Researcher: The starting design is an antibody Fv: VH: QVQLVQSGAEVKKPGASVKVSCKAFGYTFTSSLSHWVRQAPGQGLEWVGWINPDTGSTNYAQKFQGRVTMTRDTSISTAYMELSRLRSDDTAVYYCARTIVRRGFMDIWGQGTMVTVSS VL: DIQMTQSPSSVSASVGDRVTIACRASESVFTFLNWYQQRPGKAPQLLIYAASNLQSGVPSRFSGSGSGTDFTLTINSLQPEDFATYYCQQYKMVPITFGGGTKLEIK

Its target is a lipoyl-binding domain-containing protein from Alphaproteobacteria, possibly a single domain of it: MATRIVVPQLGNEITEAEVTEFHVAVGDTVVEGDAVATITTTKMAVEIETPENGEIASVDVEEGSIVKIGTTLCTLS

Predicted structure:
């Protein structure tokens, strides 16, 4: 079963963000709390953390993409 | 200085198993993935799988699932690939290769181990 | 699984020629695409990573381009040592997959 790391709710009125950097690649091991990506809204940069331990199975969006709340950024296996 | 050195050629009969080793030199073994890639004579490269030497976690290509086992011994910086129930079409050179963390490319390859399966 | 298709499967060219080799992915791999050179009887060696970046020590006559599904390796001014087989490889998702290879023969 694959775990999806998604763009979280970022506050009222924020519906999208730009993916500015990935900190992982396919095959990397992560532990709960590790930063996997930085996303940027009009107001701030946010580090997205993995919610659990795992291994990166895919990177699901490109750096530079504009993504909505709930979009899968990468997938753990 | 950074290199991967593999065990020697093997000749096996169908139905046997083979275990190939890959010893790492000149870098921190547990900070990279160890891949196994094979190449049948005159053919292209085929990914077999990887092992994370730090965790022991593995990922195998589906066609090898159930026949391949990848292990490692971190005390001697060595990765292993064992392939069971060998068939003649498993005849190939088996390479190990490493990927640098966060990069996803195989920058260092072992010299290859020829495994010949014949009756 | 992401299938990688290379063309041509072989090409014959002269020293000094410019050669292009194509690699196509069955779905977008973004820029997560590497190129390897394999000389006869040798292990593969990394040439290009992340579609367009030359690995350290690779001559500048090699270049890579493309994103998404279509990628090109270009060799300008072929040298005798460029006789080899070239492979593309995606790392966007598991399982890791390679193209079928392009054999470059020098006349």
């Amino acid at each position: 079963m694959a775990t999806r790391i998604v763009v979280p709710q970022l506050g009222n009125e924020i519906t999208e963000a730009e993916v500015t950097e990935f900190h992982v690649a396919v095959g990397d091991t992560v532990v709960e709390g590790d930063a996997v990506a930085t996303i940027t809204t009009t107001k701030m940069a946010v580090e997205i953390e993995t919610p659990e331990n795992g291994e990166i199975a895919s990177v699901d969006v490109e750096e530079g993409s504009i993504v909505k709340i709930g979009t899968t950024l990468c997938t753990l296996s | 200085q950074v290199q991967l050195v593999q065990s020697g050629a093997e000749v096996k009969k169908p139905g046997a198993s083979v275990k190939v080793s890959c010893k790492a030199f000149g870098y921190t073994f547990t900070s990279s993935l160890s891949h196994w890639v094979r190449q049948a004579p005159g053919q292209g490269l085929e990914w077999v799988g990887w092992i994370n030497p730090d965790t022991g976690s593995t990922n195998y290509a589906q066609k090898f699932q159930g026949r391949v086992t990848m292990t490692r011994d971190t005390s001697i910086s060595t990765a292993y690939m064992e392939l069971s129930r060998l068939r003649s079409d498993d005849t190939a050179v088996y390479y190990c290769a490493r990927t640098i963390v966060r990069r996803g490319f195989m920058d260092i390859w072992g010299q290859g181990t020829m495994v010949t399966v014949s009756s | 699984d992401i299938q990688m298709t290379q063309s041509p499967s072989s090409v014959s060219a002269s020293v000094g020629d410019r050669v292009t080799i194509a690699c196509r992915a069955s779905e977008s791999v973004f820029t997560f695409l590497n190129w390897y050179q394999q000389r006869p009887g040798k292990a593969p060696q990394l040439l290009i990573y992340a579609a367009s970046n030359l690995q350290s020590g690779v001559p500048s006559r090699f270049s890579g381009s493309g994103s998404g599904t279509d990628f090109t390796l270009t060799i300008n001014s072929l040298q005798p040592e460029d006789f080899a087989t070239y492979y593309c490889q995606q790392y966007k998702m598991v399982p890791i997959t390679f193209g079928g290879g392009t054999k470059l023969e020098i006349k």

How does the antibody sit?

Modeller: Every structure and every shift in binding here is computed, not measured. H: and L: mark heavy- and light-chain residues, target residues have no prefix, and numbering is sequential along each chain.

H:W50 rests on V26, G27 and E55, with H:L33 also against G27. H:W50 and H:S57 hydrogen-bond to E55, H:N52 to T29, and H:R102 to the H23 backbone and, through its own backbone, to D28. L:K92 and L:V94 form backbone-to-backbone hydrogen bonds with strand residues V59 and A57, while L:M93 meets S58. L:F32 covers V59, and L:F30 lies across loop residues D60, V61 and E62.

Researcher: Is it true that H:L33H binds more poorly than the start, our initial reference?

Modeller: Yes, predicted binding is weaker. Leucine lies against G27, whereas the histidine design cannot be placed reliably. A nonpolar side chain probably suits the close approach to glycine better.

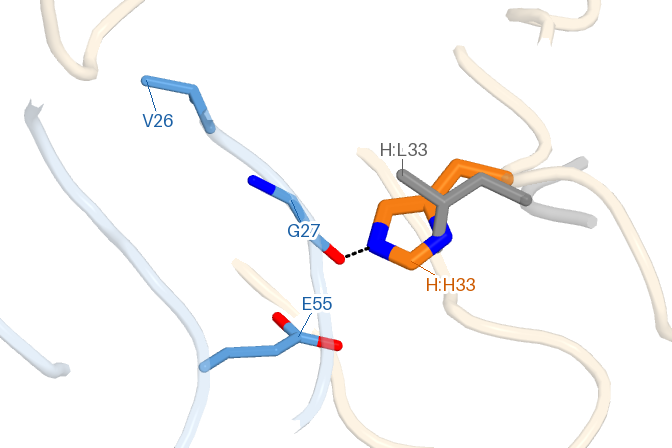
H:L33H is shown near V26, G27 and E55, with the old side chain gray, the new one orange and target residues blue. Only one of the repeated predictions is pictured each time, with dashes for its possible hydrogen bonds; some don't hold up in repeat predictions, and the text doesn't count them.

Researcher: Does H:W50E+H:R103H undermine what the reference does well?

Modeller: Yes, severely in the prediction, leaving no dependable pose. H:W50 spans V26, G27 and E55, while H:R103 only grazes A25. Replacing a broad ring with a negative charge near E55 is the likelier problem, but neither change is isolated.

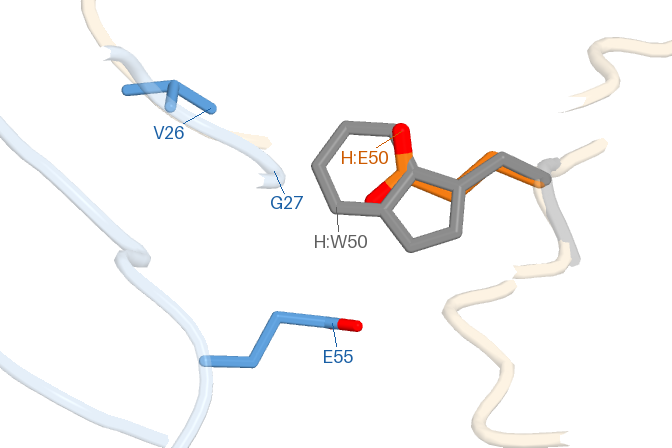
H:W50E is shown with V26, G27 and E55, the variant overlaid on the earlier pose.

Researcher: How would you characterise the impact of L:F30H on the bound state?

Modeller: The modelled bound state is greatly destabilised, and its geometry becomes uncertain. Histidine keeps a ring, but one perhaps too small and polar to replace phenylalanine across D60, V61 and E62.

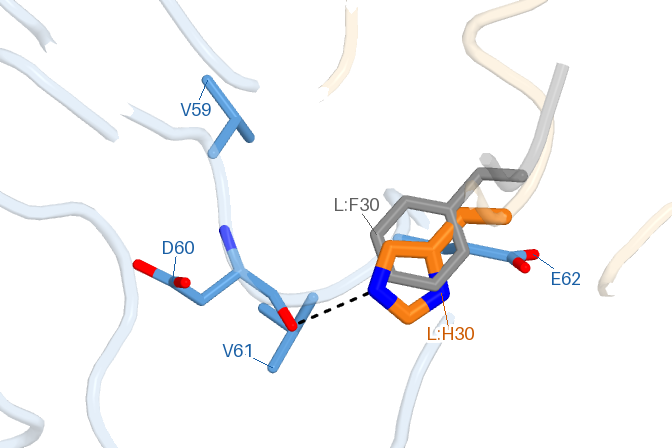
L:F30H is shown with V59, D60, V61 and E62.

Researcher: Is L:F30K a gain or a loss for binding?

Modeller: A large predicted loss, with no trustworthy pose. Lysine might seem a match for acidic D60 and E62, but charge apparently cannot substitute for the ring's packing on that loop.

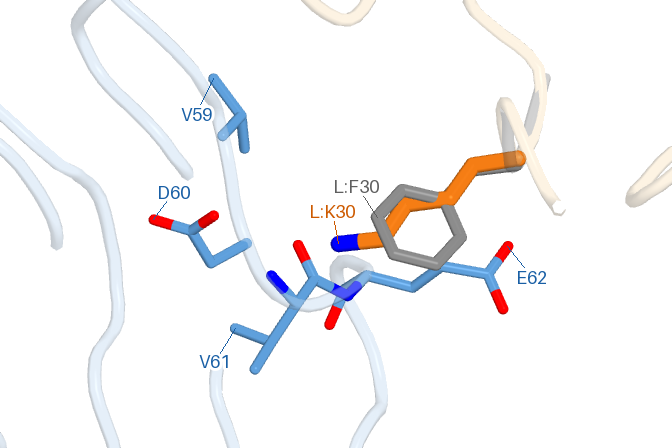
L:F30K is shown with V59, D60, V61 and E62, the variant overlaid on the earlier pose.

Researcher: Is binding preserved, improved or reduced following L:K92R?

Modeller: Improved, by prediction, so this becomes the reference. The backbone pairing with V59 remains, and arginine adds a side-chain hydrogen bond to the V59 backbone. Its longer reach and additional donors plausibly secure the strand.

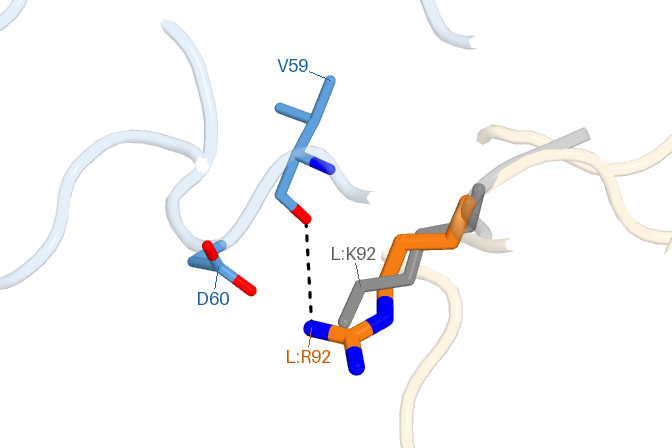
L:K92R is shown with V59 and D60.

Researcher: Is this binder improved by H:V101K?

Modeller: It appears so in the prediction, and the change is carried forward. Both side chains only brush D28, so the contacts do not explain the gain. Longer-range attraction between lysine and aspartate is one possibility.

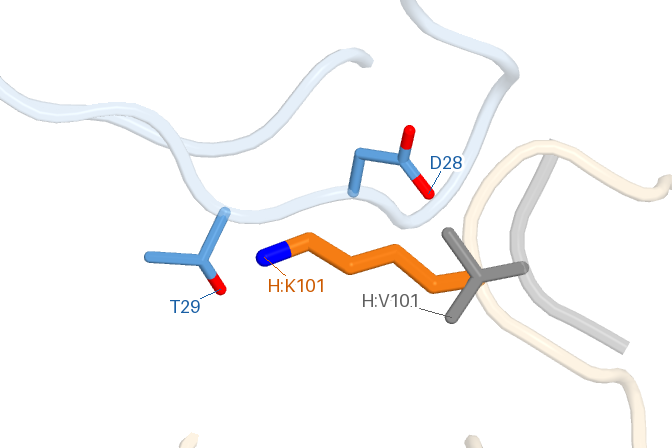
H:V101K is shown with D28 and T29.

Researcher: Does L:V94Y bind more poorly than the reference?

Modeller: Yes, predicted binding is far weaker. Valine nestles against A57 while their backbones hydrogen-bond; with tyrosine, no reliable arrangement emerges. The bulky ring may keep those backbones apart.

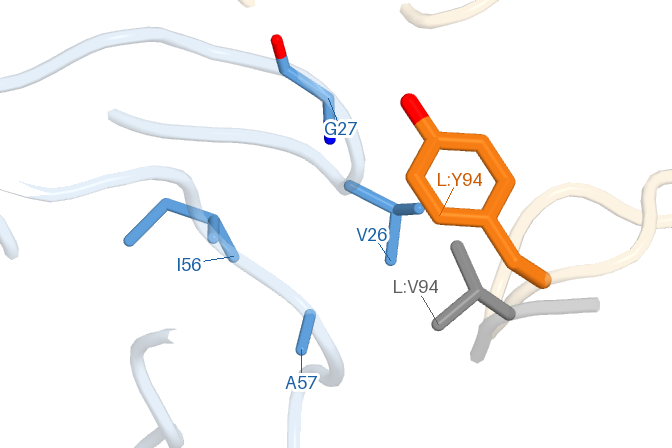
L:V94Y is shown with V26, G27, I56 and A57.

Researcher: Does L:T31K undermine the reference?

Modeller: No, it keeps pace in predicted binding, but is not adopted. Lysine, like threonine, makes only glancing contact with E62. An opposite charge nearby does not guarantee a salt bridge.

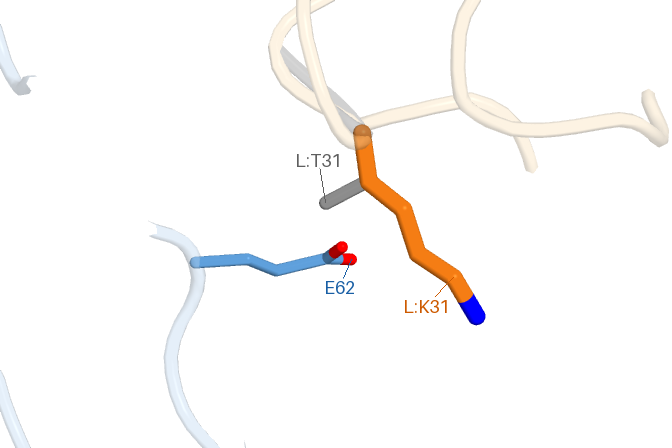
L:T31K is shown with E62.

Researcher: What does H:R102W do to the bound state?

Modeller: It is predicted to destabilise it greatly. In the current reference, arginine forms a salt bridge with E21, hydrogen-bonds to the F22 and H23 backbones, leans on H23 and bonds to D28 through its backbone. The tryptophan design has no settled pose. A rigid, neutral ring probably fits poorly and cannot reproduce that polar network.

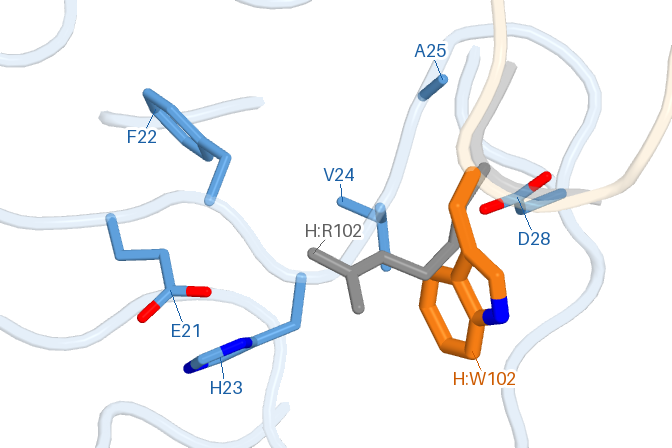
H:R102W is shown with E21, F22, H23, V24, A25 and D28.

Researcher: Would you call L:F30I a gain or a loss?

Modeller: A predicted loss. Isoleucine keeps contact with D60 and E62 but gives up V61. L:F32 now reaches V61 and E62, and L:T31 hydrogen-bonds to E62, without making up the difference. Alongside histidine and lysine, this suggests the loop prefers a broad, nonpolar face.

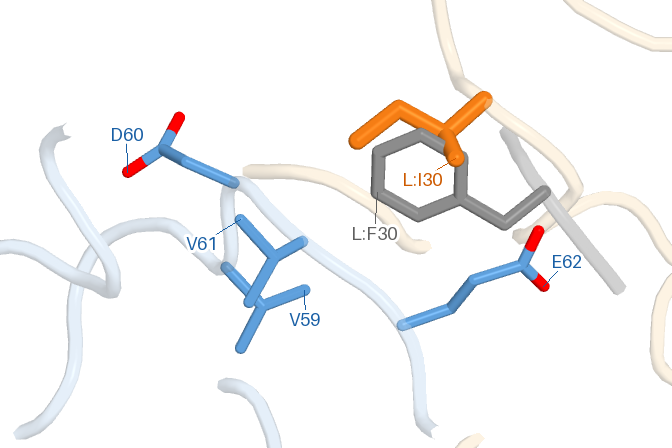
L:F30I is shown with V59, D60, V61 and E62.

Researcher: Following H:T55N, is binding preserved, improved or reduced?

Modeller: Predicted binding is preserved, and the reference stands. Threonine skims T29, and asparagine skims both T29 and E55, suggesting a peripheral position. Elsewhere, L:F30 gains packing against V59 while H:W50 loses its packing against E55.

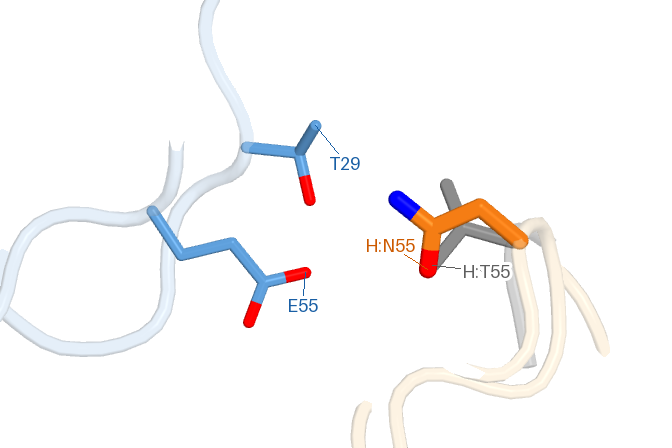
H:T55N is shown with T29 and E55.

Researcher: Is the binder improved by H:N59D+L:F30I?

Modeller: It appears not; computed binding worsens sharply, and the pose is unresolved. L:F30I alone already covers the loop less fully, but costs less. H:N59 sits at the fringe of E55, so aspartate there may add charge repulsion.

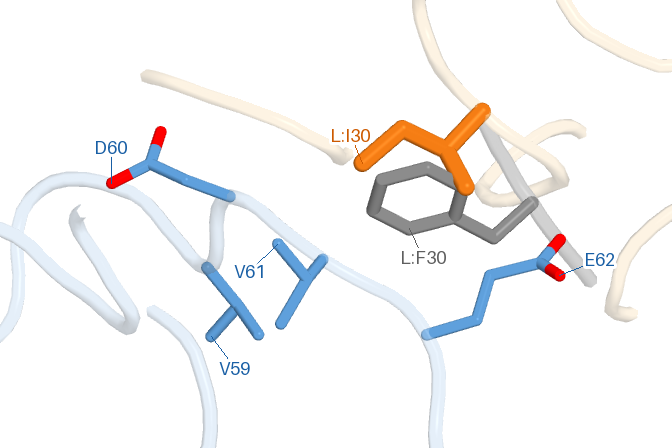
L:F30I, from the paired changes, is shown with V59, D60, V61 and E62.

Researcher: Is it true that H:R102G binds more poorly than the reference?

Modeller: Yes, it is expected to. Glycine retains the backbone hydrogen bond to D28 but loses arginine's contacts with E21, F22 and H23. The penalty is milder than with tryptophan, perhaps because there is no bulk to accommodate.

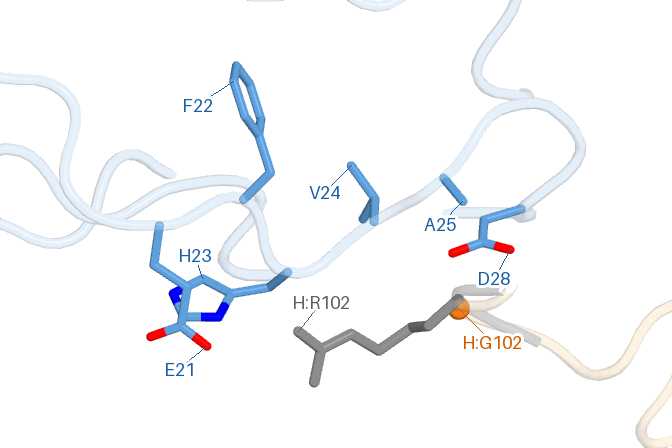
H:R102G is shown with E21, F22, H23, V24, A25 and D28.

Researcher: Does L:Y91I undermine what the reference achieves?

Modeller: No, it builds on it in the prediction and becomes the reference. Either residue hardly reaches V26, but H:N52 gains a hydrogen bond to E55 and L:F30 extends onto V59. The smaller side chain may act indirectly, letting neighbouring loops settle differently.

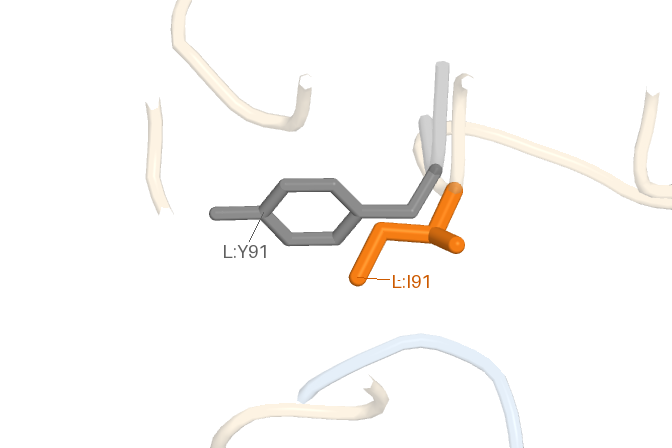
L:Y91I is shown with no target residue close enough to draw.

Researcher: How does H:R102G+L:F32L affect the bound state?

Modeller: The modelled bound state is stabilised, and both changes are kept. Glycine preserves the backbone bond to D28, leucine takes over phenylalanine's contact with V59, and H:L33 gains packing on T29.

H:R102G alone is unfavourable in the earlier background, but in the reference carrying L:Y91I, arginine already lacks its E21 and F22 contacts, so removing it may cost less. Neither change can be credited separately.

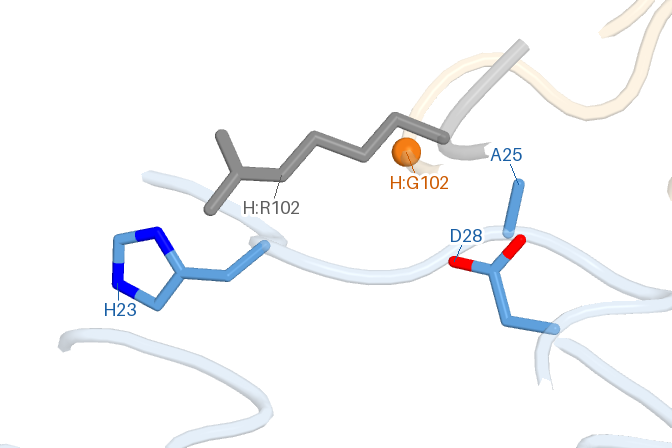
H:R102G is shown with H23, A25 and D28.

Researcher: Is H:N52D a gain or a loss?

Modeller: A large predicted loss. Asparagine hydrogen-bonds to E55 and rests against it, whereas aspartate bonds to T29 instead. H:L33 and H:W50 both lose packing against E55, and H:L33 also loses T29. Repulsion between the two carboxylates probably loosens the whole patch.

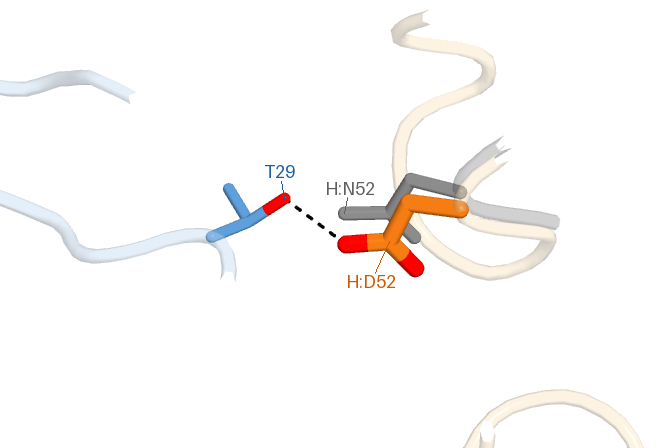
H:N52D is shown with T29, the old binder overlaid on the new pose.

Researcher: Which design is best overall?

Modeller: The one carrying H:V101K+H:R102G+L:F32L+L:Y91I+L:K92R. Its interface is confidently modelled, and its predicted binding is far better than the start's. Its sequence is: VH: QVQLVQSGAEVKKPGASVKVSCKAFGYTFTSSLSHWVRQAPGQGLEWVGWINPDTGSTNYAQKFQGRVTMTRDTSISTAYMELSRLRSDDTAVYYCARTIKGRGFMDIWGQGTMVTVSS VL: DIQMTQSPSSVSASVGDRVTIACRASESVFTLLNWYQQRPGKAPQLLIYAASNLQSGVPSRFSGSGSGTDFTLTINSLQPEDFATYYCQQIRMVPITFGGGTKLEIK

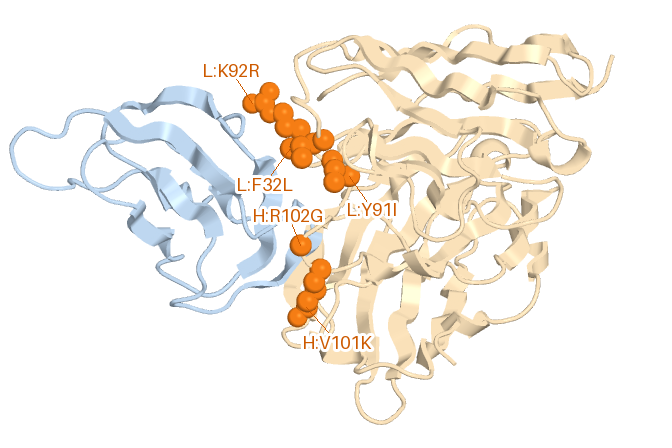
The final complex is shown with the target pale blue, the binder pale orange and side chains that differ from the start as orange spheres.

Researcher: What does this target want from a binder?

Modeller: The predictions favour two anchoring patches. Around V26, G27, T29 and E55, they favour hydrophobic cover from H:L33 and H:W50, with neutral hydrogen-bond donors H:N52 and H:S57 facing E55. From A57 to E62, they favour backbone pairing through compact L:V94 and through L:R92, whose side chain adds a bond, plus the broad ring of L:F30 and a nonpolar residue such as L:L32 over V59.

H:K101 and L:I91 are favoured despite little direct contact. H:G102 supplies the backbone bond to D28, though giving up arginine there depends on context. The predictions argue against acidic side chains near E55, polar replacements for H:L33 or L:F30, isoleucine in place of L:F30, and bulky rings in place of L:V94 or H:G102.